# Side-chain edits in a minibinder against an ACT domain-containing protein

The target was an ACT domain-containing protein from the TACK group: MDIWERLEEKFGRSSKKMLVAKTIFKYGLRIDDKGQIFLGDIKIPYTSIAKPLGVDRRTVKETVFEILGDNILKDFFKNLEPAGPFLRRVSRILNYRCIAVEVFEDRPGILAKVSGALAKRDVNVVQVIAEDPNLVENPKLYVIVKGEPPGEAISEILREPNTKSVTIT

The starting design was an 81-residue minibinder: SPLHIVIRFRRLSPTFFLGELTARNAEGTFIQRLVVTPDGIVETGRRVDGFRPESDDQARQFYAARRYMRYRLELLLEWLQ

Here is the predicted structure of the unmutated complex.
């Protein structure tokens, strides 16, 4: 069973609980057997999740224990971990550039075409982040590179009919 | 204050592309829009809402970013022709 379908079955009738579950997932927070929430080894209080979401601490607690009461969701959230820093907003400080690619249709080969165009011009890739359409509207592929990407690489990416936009920051 | 620069290239149609540069600091926001077609590159919009570079270094970065955008659109134009 798809984890997204499982979450919808469990929390689809409560927008607040669904928001809590998606937030825990979005930040790669894990839930232990005692219902404690962690970012790596850092314990996250329920209030730290509740406040930014505008929900009651009790709603967070209920969501956590409903997850633990489902063996599939429990196993999923027990093993979740963060993927490290997203360098998008600090790229320029590091003399990197963030290339964000948006496509008309989400189909195989998008990353291969982008990375191929960059590799042909010896562009060093330091980070790749593909946004999950279940979590964001208009998901993008982020490729963070050392230095300024050559115009020929950007042009090749834009020539693909499926490429809707390329943003460089 | 820090200078934030964003360059976005959008496909508007199979042969029409939009290049948009946004530059922002504490003074304000600058936006420049260029469209490339097989016939050439045309500036379709420019907005200056209080923006000015706060230093010579910011000015250099700002004008370098504008040249970067234009050069990439020139490469697209060459491809379209």
């Amino acid at each position: 069973m798809d984890i997204w379908e499982r979450l919808e079955e469990k929390f689809g009738r409560s927008s607040k609980k669904m928001l809590v579950a998606k937030t825990i997932f979005k930040y790669g927070l894990r839930i232990d057997d005692k219902g404690q929430i962690f970012l790596g080894d850092i314990k996250i209080p329920y209030t730290s999740i509740a406040k930014p979401l505008g929900v009651d601490r009790r709603t967070v607690k209920e969501t956590v224990f409903e997850i633990l009461g489902d063996n599939i969701l429990k196993d999923f959230f027990k093993n979740l971990e963060p993927a490290g820093p997203f360098l998008r907003r600090v790229s320029r400080i590091l003399n990197y550039r963030c290339i964000a690619v948006e496509v008309f249709e989400d189909r195989p080969g998008i990353l291969a075409k982008v990375s191929g165009a960059l590799a042909k011009r010896d562009v060093n890739v330091v980070q790749v982040i593909a946004e999950d359409p279940n979590l964001v509207e208009n998901p993008k592929l982020y490729v963070i590179v050392k230095g300024e990407p050559p115009g020929e690489a950007i042009s090749e990416i834009l020539r693909e009919p499926n490429t809707k936009s390329v943003t460089i920051t | 204050s820090p200078l934030h620069i964003v360059i976005r290239f959008r496909r508007l149609s199979p042969t029409f592309f939009l290049g948009e540069l946004t530059a922002r600091n504490a003074e304000g926001t600058f936006i420049q829009r260029l469209v490339v077609t097989p016939d050439g590159i045309v500036e379709t919009g420019r907005r200056v809402d209080g923006f000015r570079p706060e230093s010579d270094d910011q000015a250099r970065q700002f004008y370098a970013a504008r040249r970067y955008m234009r050069y990439r659109l020139e490469l697209l134009l060459e491809w379209l022709q």

The site comprised a target strand, a neighbouring helix and adjoining loops. The binder's first strand paired with the target strand through backbone hydrogen bonds, joining binder I7, F9 and R11 to target I168, V166 and K164, respectively. The binder's helix lay along target E148 to R159, and binder F9, F17 and L76 gathered around target L158.

All structures and binding changes described here were computed, not measured. Each trial edited the best design so far, termed the parent sequence.

## Trial 1: R to K at position 8

For R to K at position 8, the prediction was that binding stayed flat. On the binder's first strand, arginine had formed a salt bridge with target E102 and rested against T167. Lysine kept only the T167 contact, and binder L75 lost touch with target E152. The salt bridge therefore seemed dispensable. The parent sequence was retained.

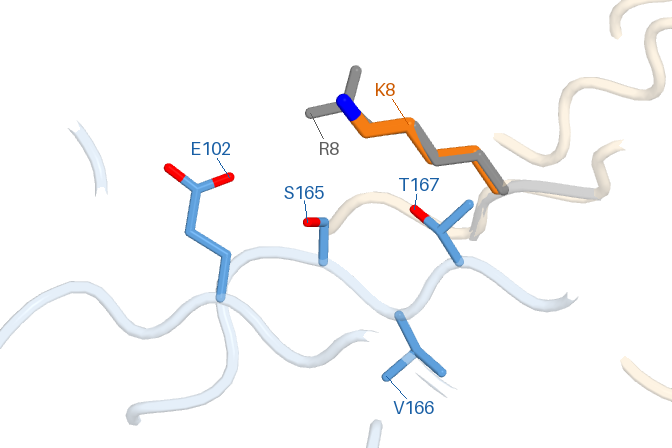
R to K at position 8, with the old side chain in gray, the new one in orange, and target E102, S165, V166 and T167 in blue. Each close-up shows one of several predicted models, with close polar atoms joined by dashes; only those that persist from model to model count as bonds in the text.

## Trial 2: R to E at position 10

Introduced into the parent sequence, R to E at position 10 produced a gain in predicted binding. Both residues lay against target S165 from the first strand, and binder L75 lost its contact with target E152, so the contacts did not explain the gain. Glutamate may have better suited the positive charge of nearby target K164. The edit was carried forward.

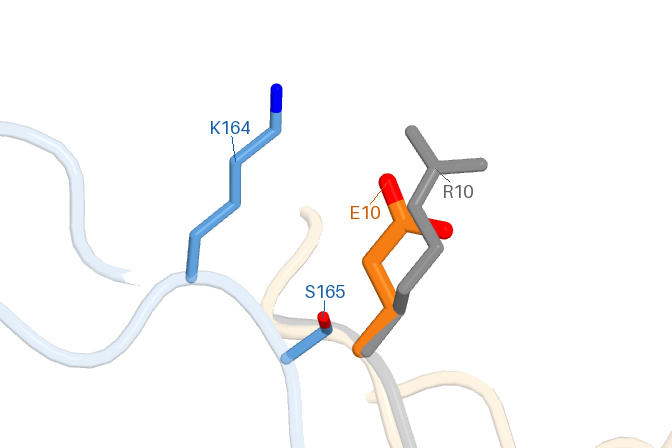
R to E at position 10, beside target K164 and S165.

## Trial 3: R to I at position 11

The variant with R to I at position 11 was predicted to underperform the parent sequence by a wide margin. Besides pairing with target K164, R11 had contacted target F104 and hydrogen-bonded to the backbone of L158 and R159. The variant could not be placed reliably on the target. Isoleucine has no side-chain hydrogen-bond donors, so the edit probably removed an anchor at the end of the target helix. R11 was kept.

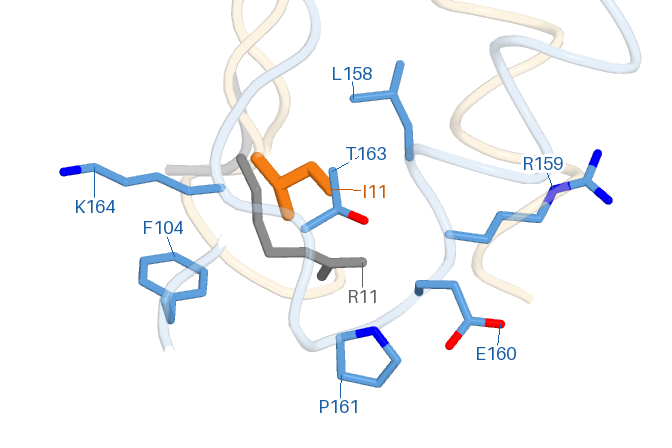
R to I at position 11, superimposed on the parent pose, near target F104, L158, R159 and K164.

## Trial 4: I to L at position 5

The computed verdict on I to L at position 5 was essentially unchanged binding. Early in the first strand, isoleucine had only grazed target R92, I168 and T169, whereas leucine settled against R92. This closer contact apparently added little, and the edit was not adopted.

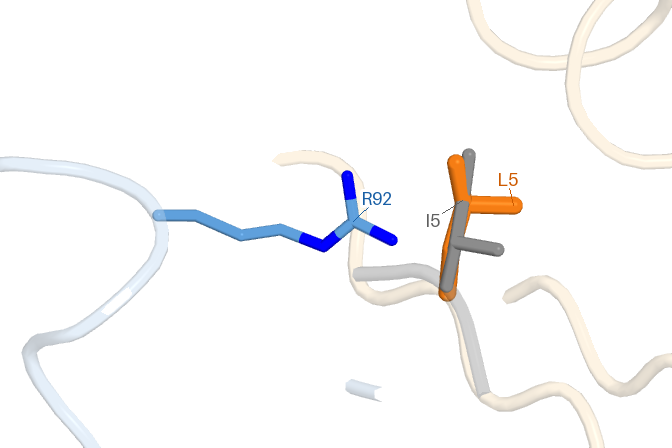
I to L at position 5, beside target R92.

## Trial 5: R to E at position 8

Placed in the parent sequence, R to E at position 8 brought a loss in modelled binding. In this parent, arginine had rested on target T167 without the earlier salt bridge. Glutamate merely brushed target S165, V166 and T167, although binder L75 regained target E152. Looser packing or repulsion from target E102 may have been responsible. The edit was discarded.

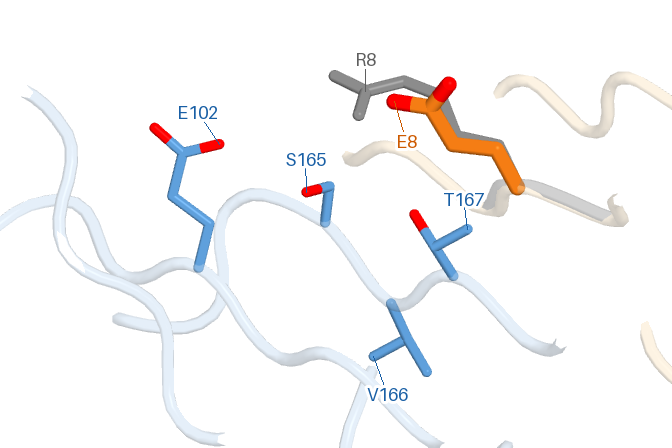
R to E at position 8, with target E102, S165, V166 and T167.

## Trial 6: R to I at position 8

In predicted binding, the variant with R to I at position 8 fell below the parent sequence. Isoleucine met target T167 as arginine had, leaving the loss unexplained by contacts. A short, branched hydrocarbon may have been a poor match for this polar face of the target strand. R8 remained.

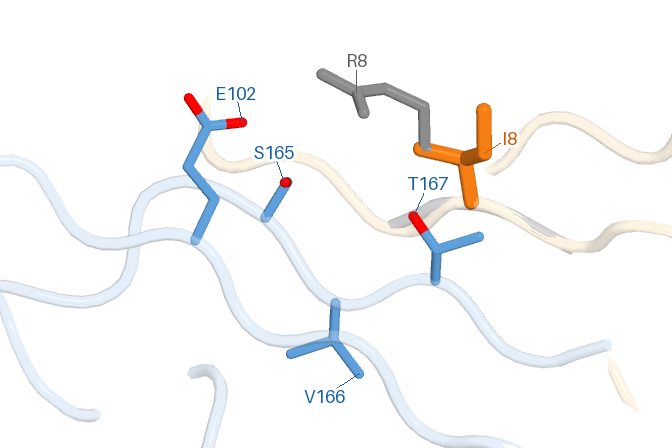
R to I at position 8, with target E102, S165, V166 and T167.

## Trial 7: L to V at position 76

For L to V at position 76, the prediction was that binding went down. Leucine had reached from the binder's helix to target L158, while valine made no lasting target contact. Being a carbon shorter, it probably left a gap in the hydrophobic cluster there. The parent sequence stood.

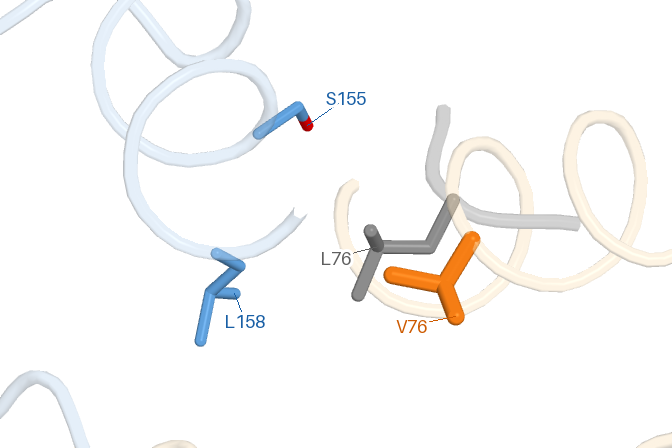
L to V at position 76, near target S155 and L158.

## Trial 8: Y to L at position 68

Applied to the parent sequence, Y to L at position 68 yielded a gain in computed binding. From the binder's helix, tyrosine had touched target E148 and I168 and hydrogen-bonded to the P149 backbone. Leucine kept only E148, but contacts appeared elsewhere: binder I5 met target R92, binder Y71 hydrogen-bonded to target E152, and binder R72 formed a salt bridge with target E148. Removing the bulky ring may have let the helix seat more favourably. The edit was carried forward.

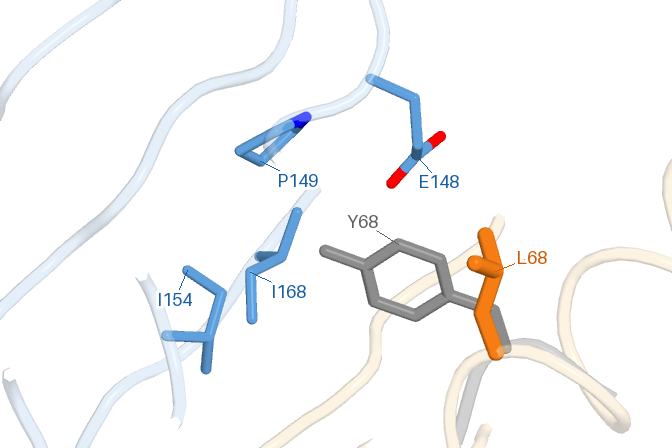
Y to L at position 68, among target E148, P149, I154 and I168.

## Trial 9: R to V at position 72

The variant with R to V at position 72 outperformed the parent sequence in predicted binding. One helical turn beyond L68, arginine had formed a salt bridge with target E148, bonded to the P149 backbone and touched G151. Valine gave up both polar links and packed against target G151 and I154, suggesting that this patch preferred a compact nonpolar group.

Elsewhere, binder Q61 gained a hydrogen bond to target R92, while binder R8, F9 and E10 lost their packing against target T167, I168 and S165, respectively. The variant became the parent sequence.

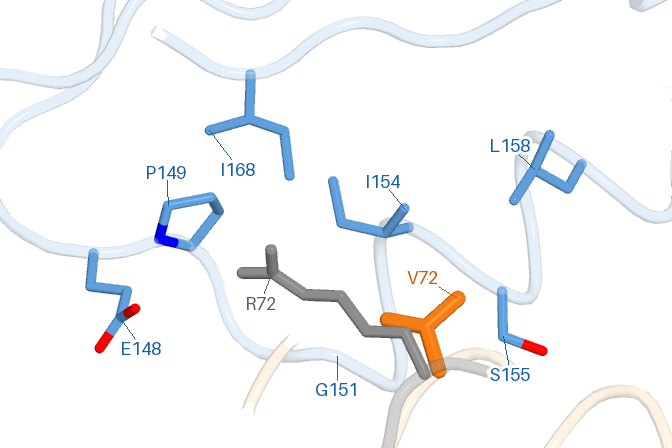
R to V at position 72, with target residues including E148, P149, G151 and I154.

## Trial 10: R to Y at position 8

The modelled result for R to Y at position 8 was level binding. Arginine by now hydrogen-bonded to target S165; tyrosine leaned against that residue instead, and binder R11 lost contact with target F104. Positive charge thus seemed unnecessary, perhaps provided the side chain was long with a polar, non-acidic tip. R8 was retained.

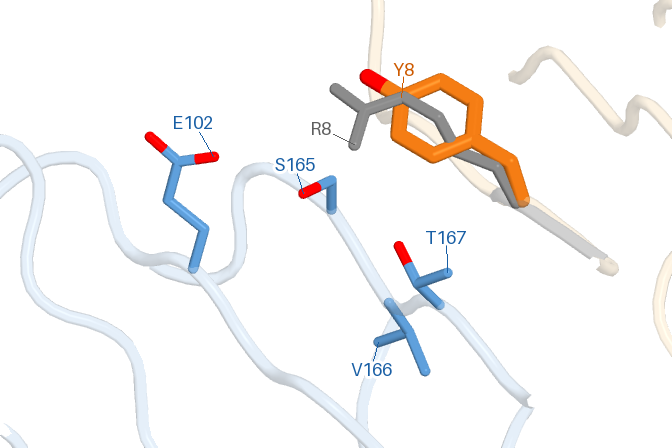
R to Y at position 8, with target E102, S165, V166 and T167.

## Trial 11: W to E at position 79

Introduced into the parent sequence, W to E at position 79 produced no net change in predicted binding. Near the end of the binder's helix, both residues lay against target R159. Glutamate offered a complementary charge but formed no salt bridge, and the edit was set aside.

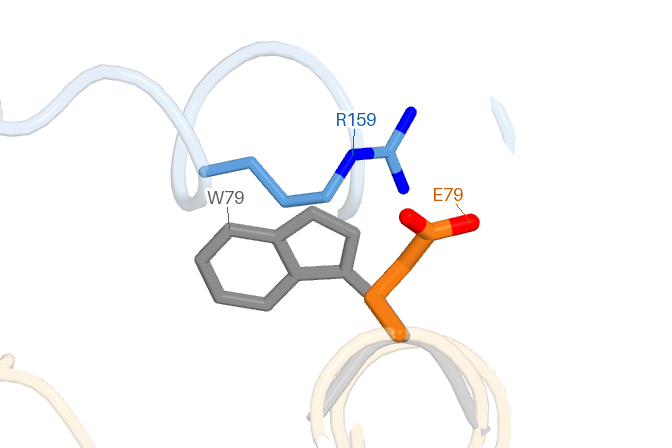
W to E at position 79, beside target R159.

## Trial 12: I to M at position 5

The variant with I to M at position 5 paralleled the parent sequence in computed binding. Isoleucine had rested on target R92 in this parent, whereas the more flexible methionine only skimmed target R92, I168 and T169. Packing here again appeared to matter little, and I5 stayed.

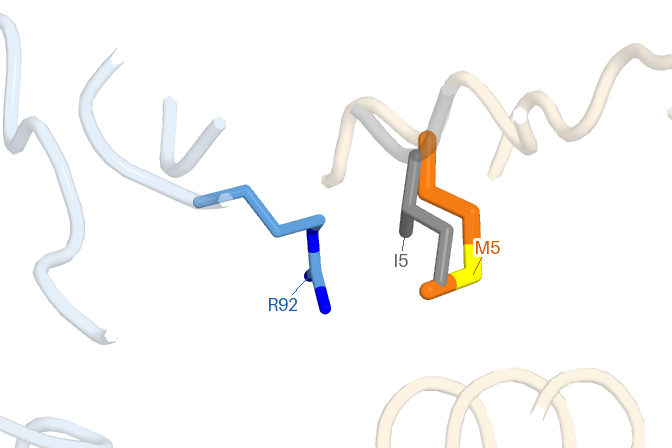
I to M at position 5, beside target R92.

## Trial 13: W to Y at position 79

For W to Y at position 79, the prediction was that binding held steady. The smaller ring preserved the contact with target R159, and binder E10 regained target S165. As with glutamate, tryptophan's broad surface seemed unnecessary. The parent sequence was unchanged.

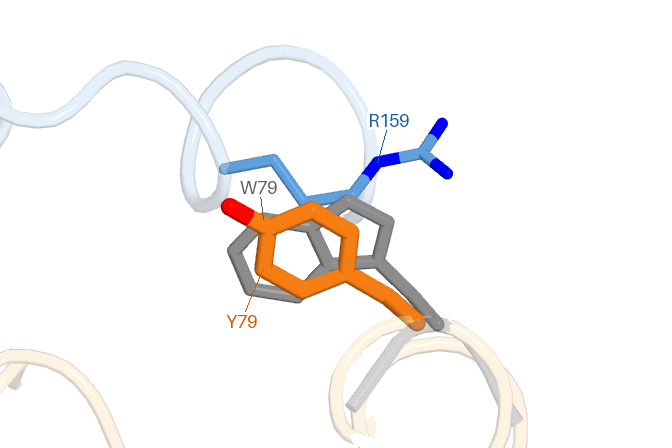
W to Y at position 79, beside target R159.

## Trial 14: V to K at position 6

Made in the parent sequence, V to K at position 6 left modelled binding about the same. From the first strand, valine had touched target T169, and the longer lysine reached both T167 and T169. These polar threonines apparently accommodated the charge without rewarding the added contact. V6 was kept.

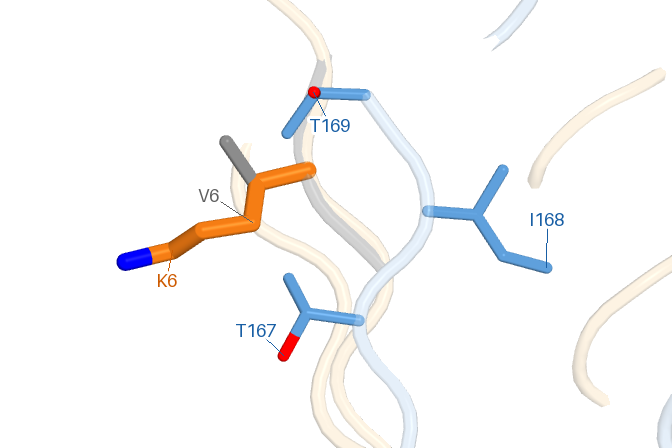
V to K at position 6, alongside target T167, I168 and T169.

## Trial 15: Y to F at position 71

The variant with Y to F at position 71 roughly matched the parent sequence in predicted binding. On the binder's helix, both rings lay against target G151 and E152, but phenylalanine, lacking the hydroxyl, lost the hydrogen bond to E152. That bond probably contributed little. Y71 was retained.

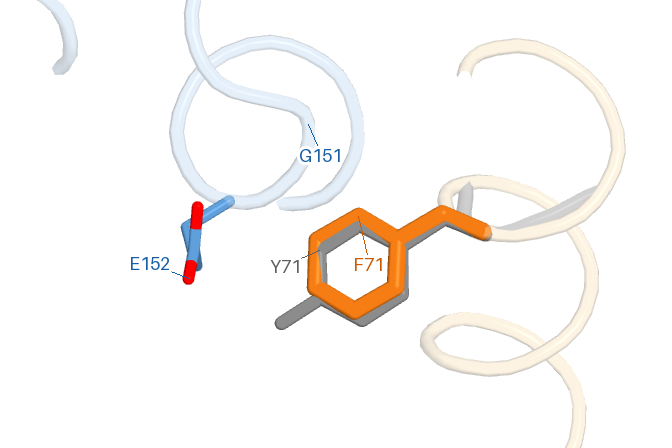
Y to F at position 71, beside target G151 and E152.

## The final design and the preferences of the site

The best design combined R to E at position 10, Y to L at position 68 and R to V at position 72, and was predicted to bind far better than the starting design.

Its sequence was: SPLHIVIRFERLSPTFFLGELTARNAEGTFIQRLVVTPDGIVETGRRVDGFRPESDDQARQFYAARRLMRYVLELLLEWLQ

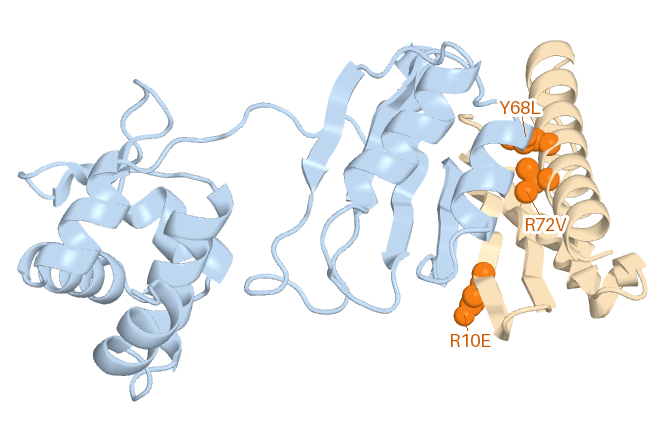
The final complex, with the target in pale blue, the binder in pale orange, and side chains that differ from the start as orange spheres.

The predictions favoured a binder that paired with the target strand through positions 7, 9 and 11 and surrounded target L158 with the hydrophobic F9, F17 and L76. Binder R11, bonded to the backbone of target L158, R159 and E160 in the final design, appeared to be a key anchor. On the binder's helix, the smaller nonpolar L68 and V72 were preferred to tyrosine and arginine, even at the cost of their polar contacts. On its strand, glutamate was preferred to arginine at position 10.

Binder positions 5, 6, 71 and 79 tolerated the edits tried, and position 8 accepted arginine, lysine or tyrosine. The predictions argued against glutamate or isoleucine at position 8, against shortening L76 to valine and, most strongly, against exchanging R11 for isoleucine.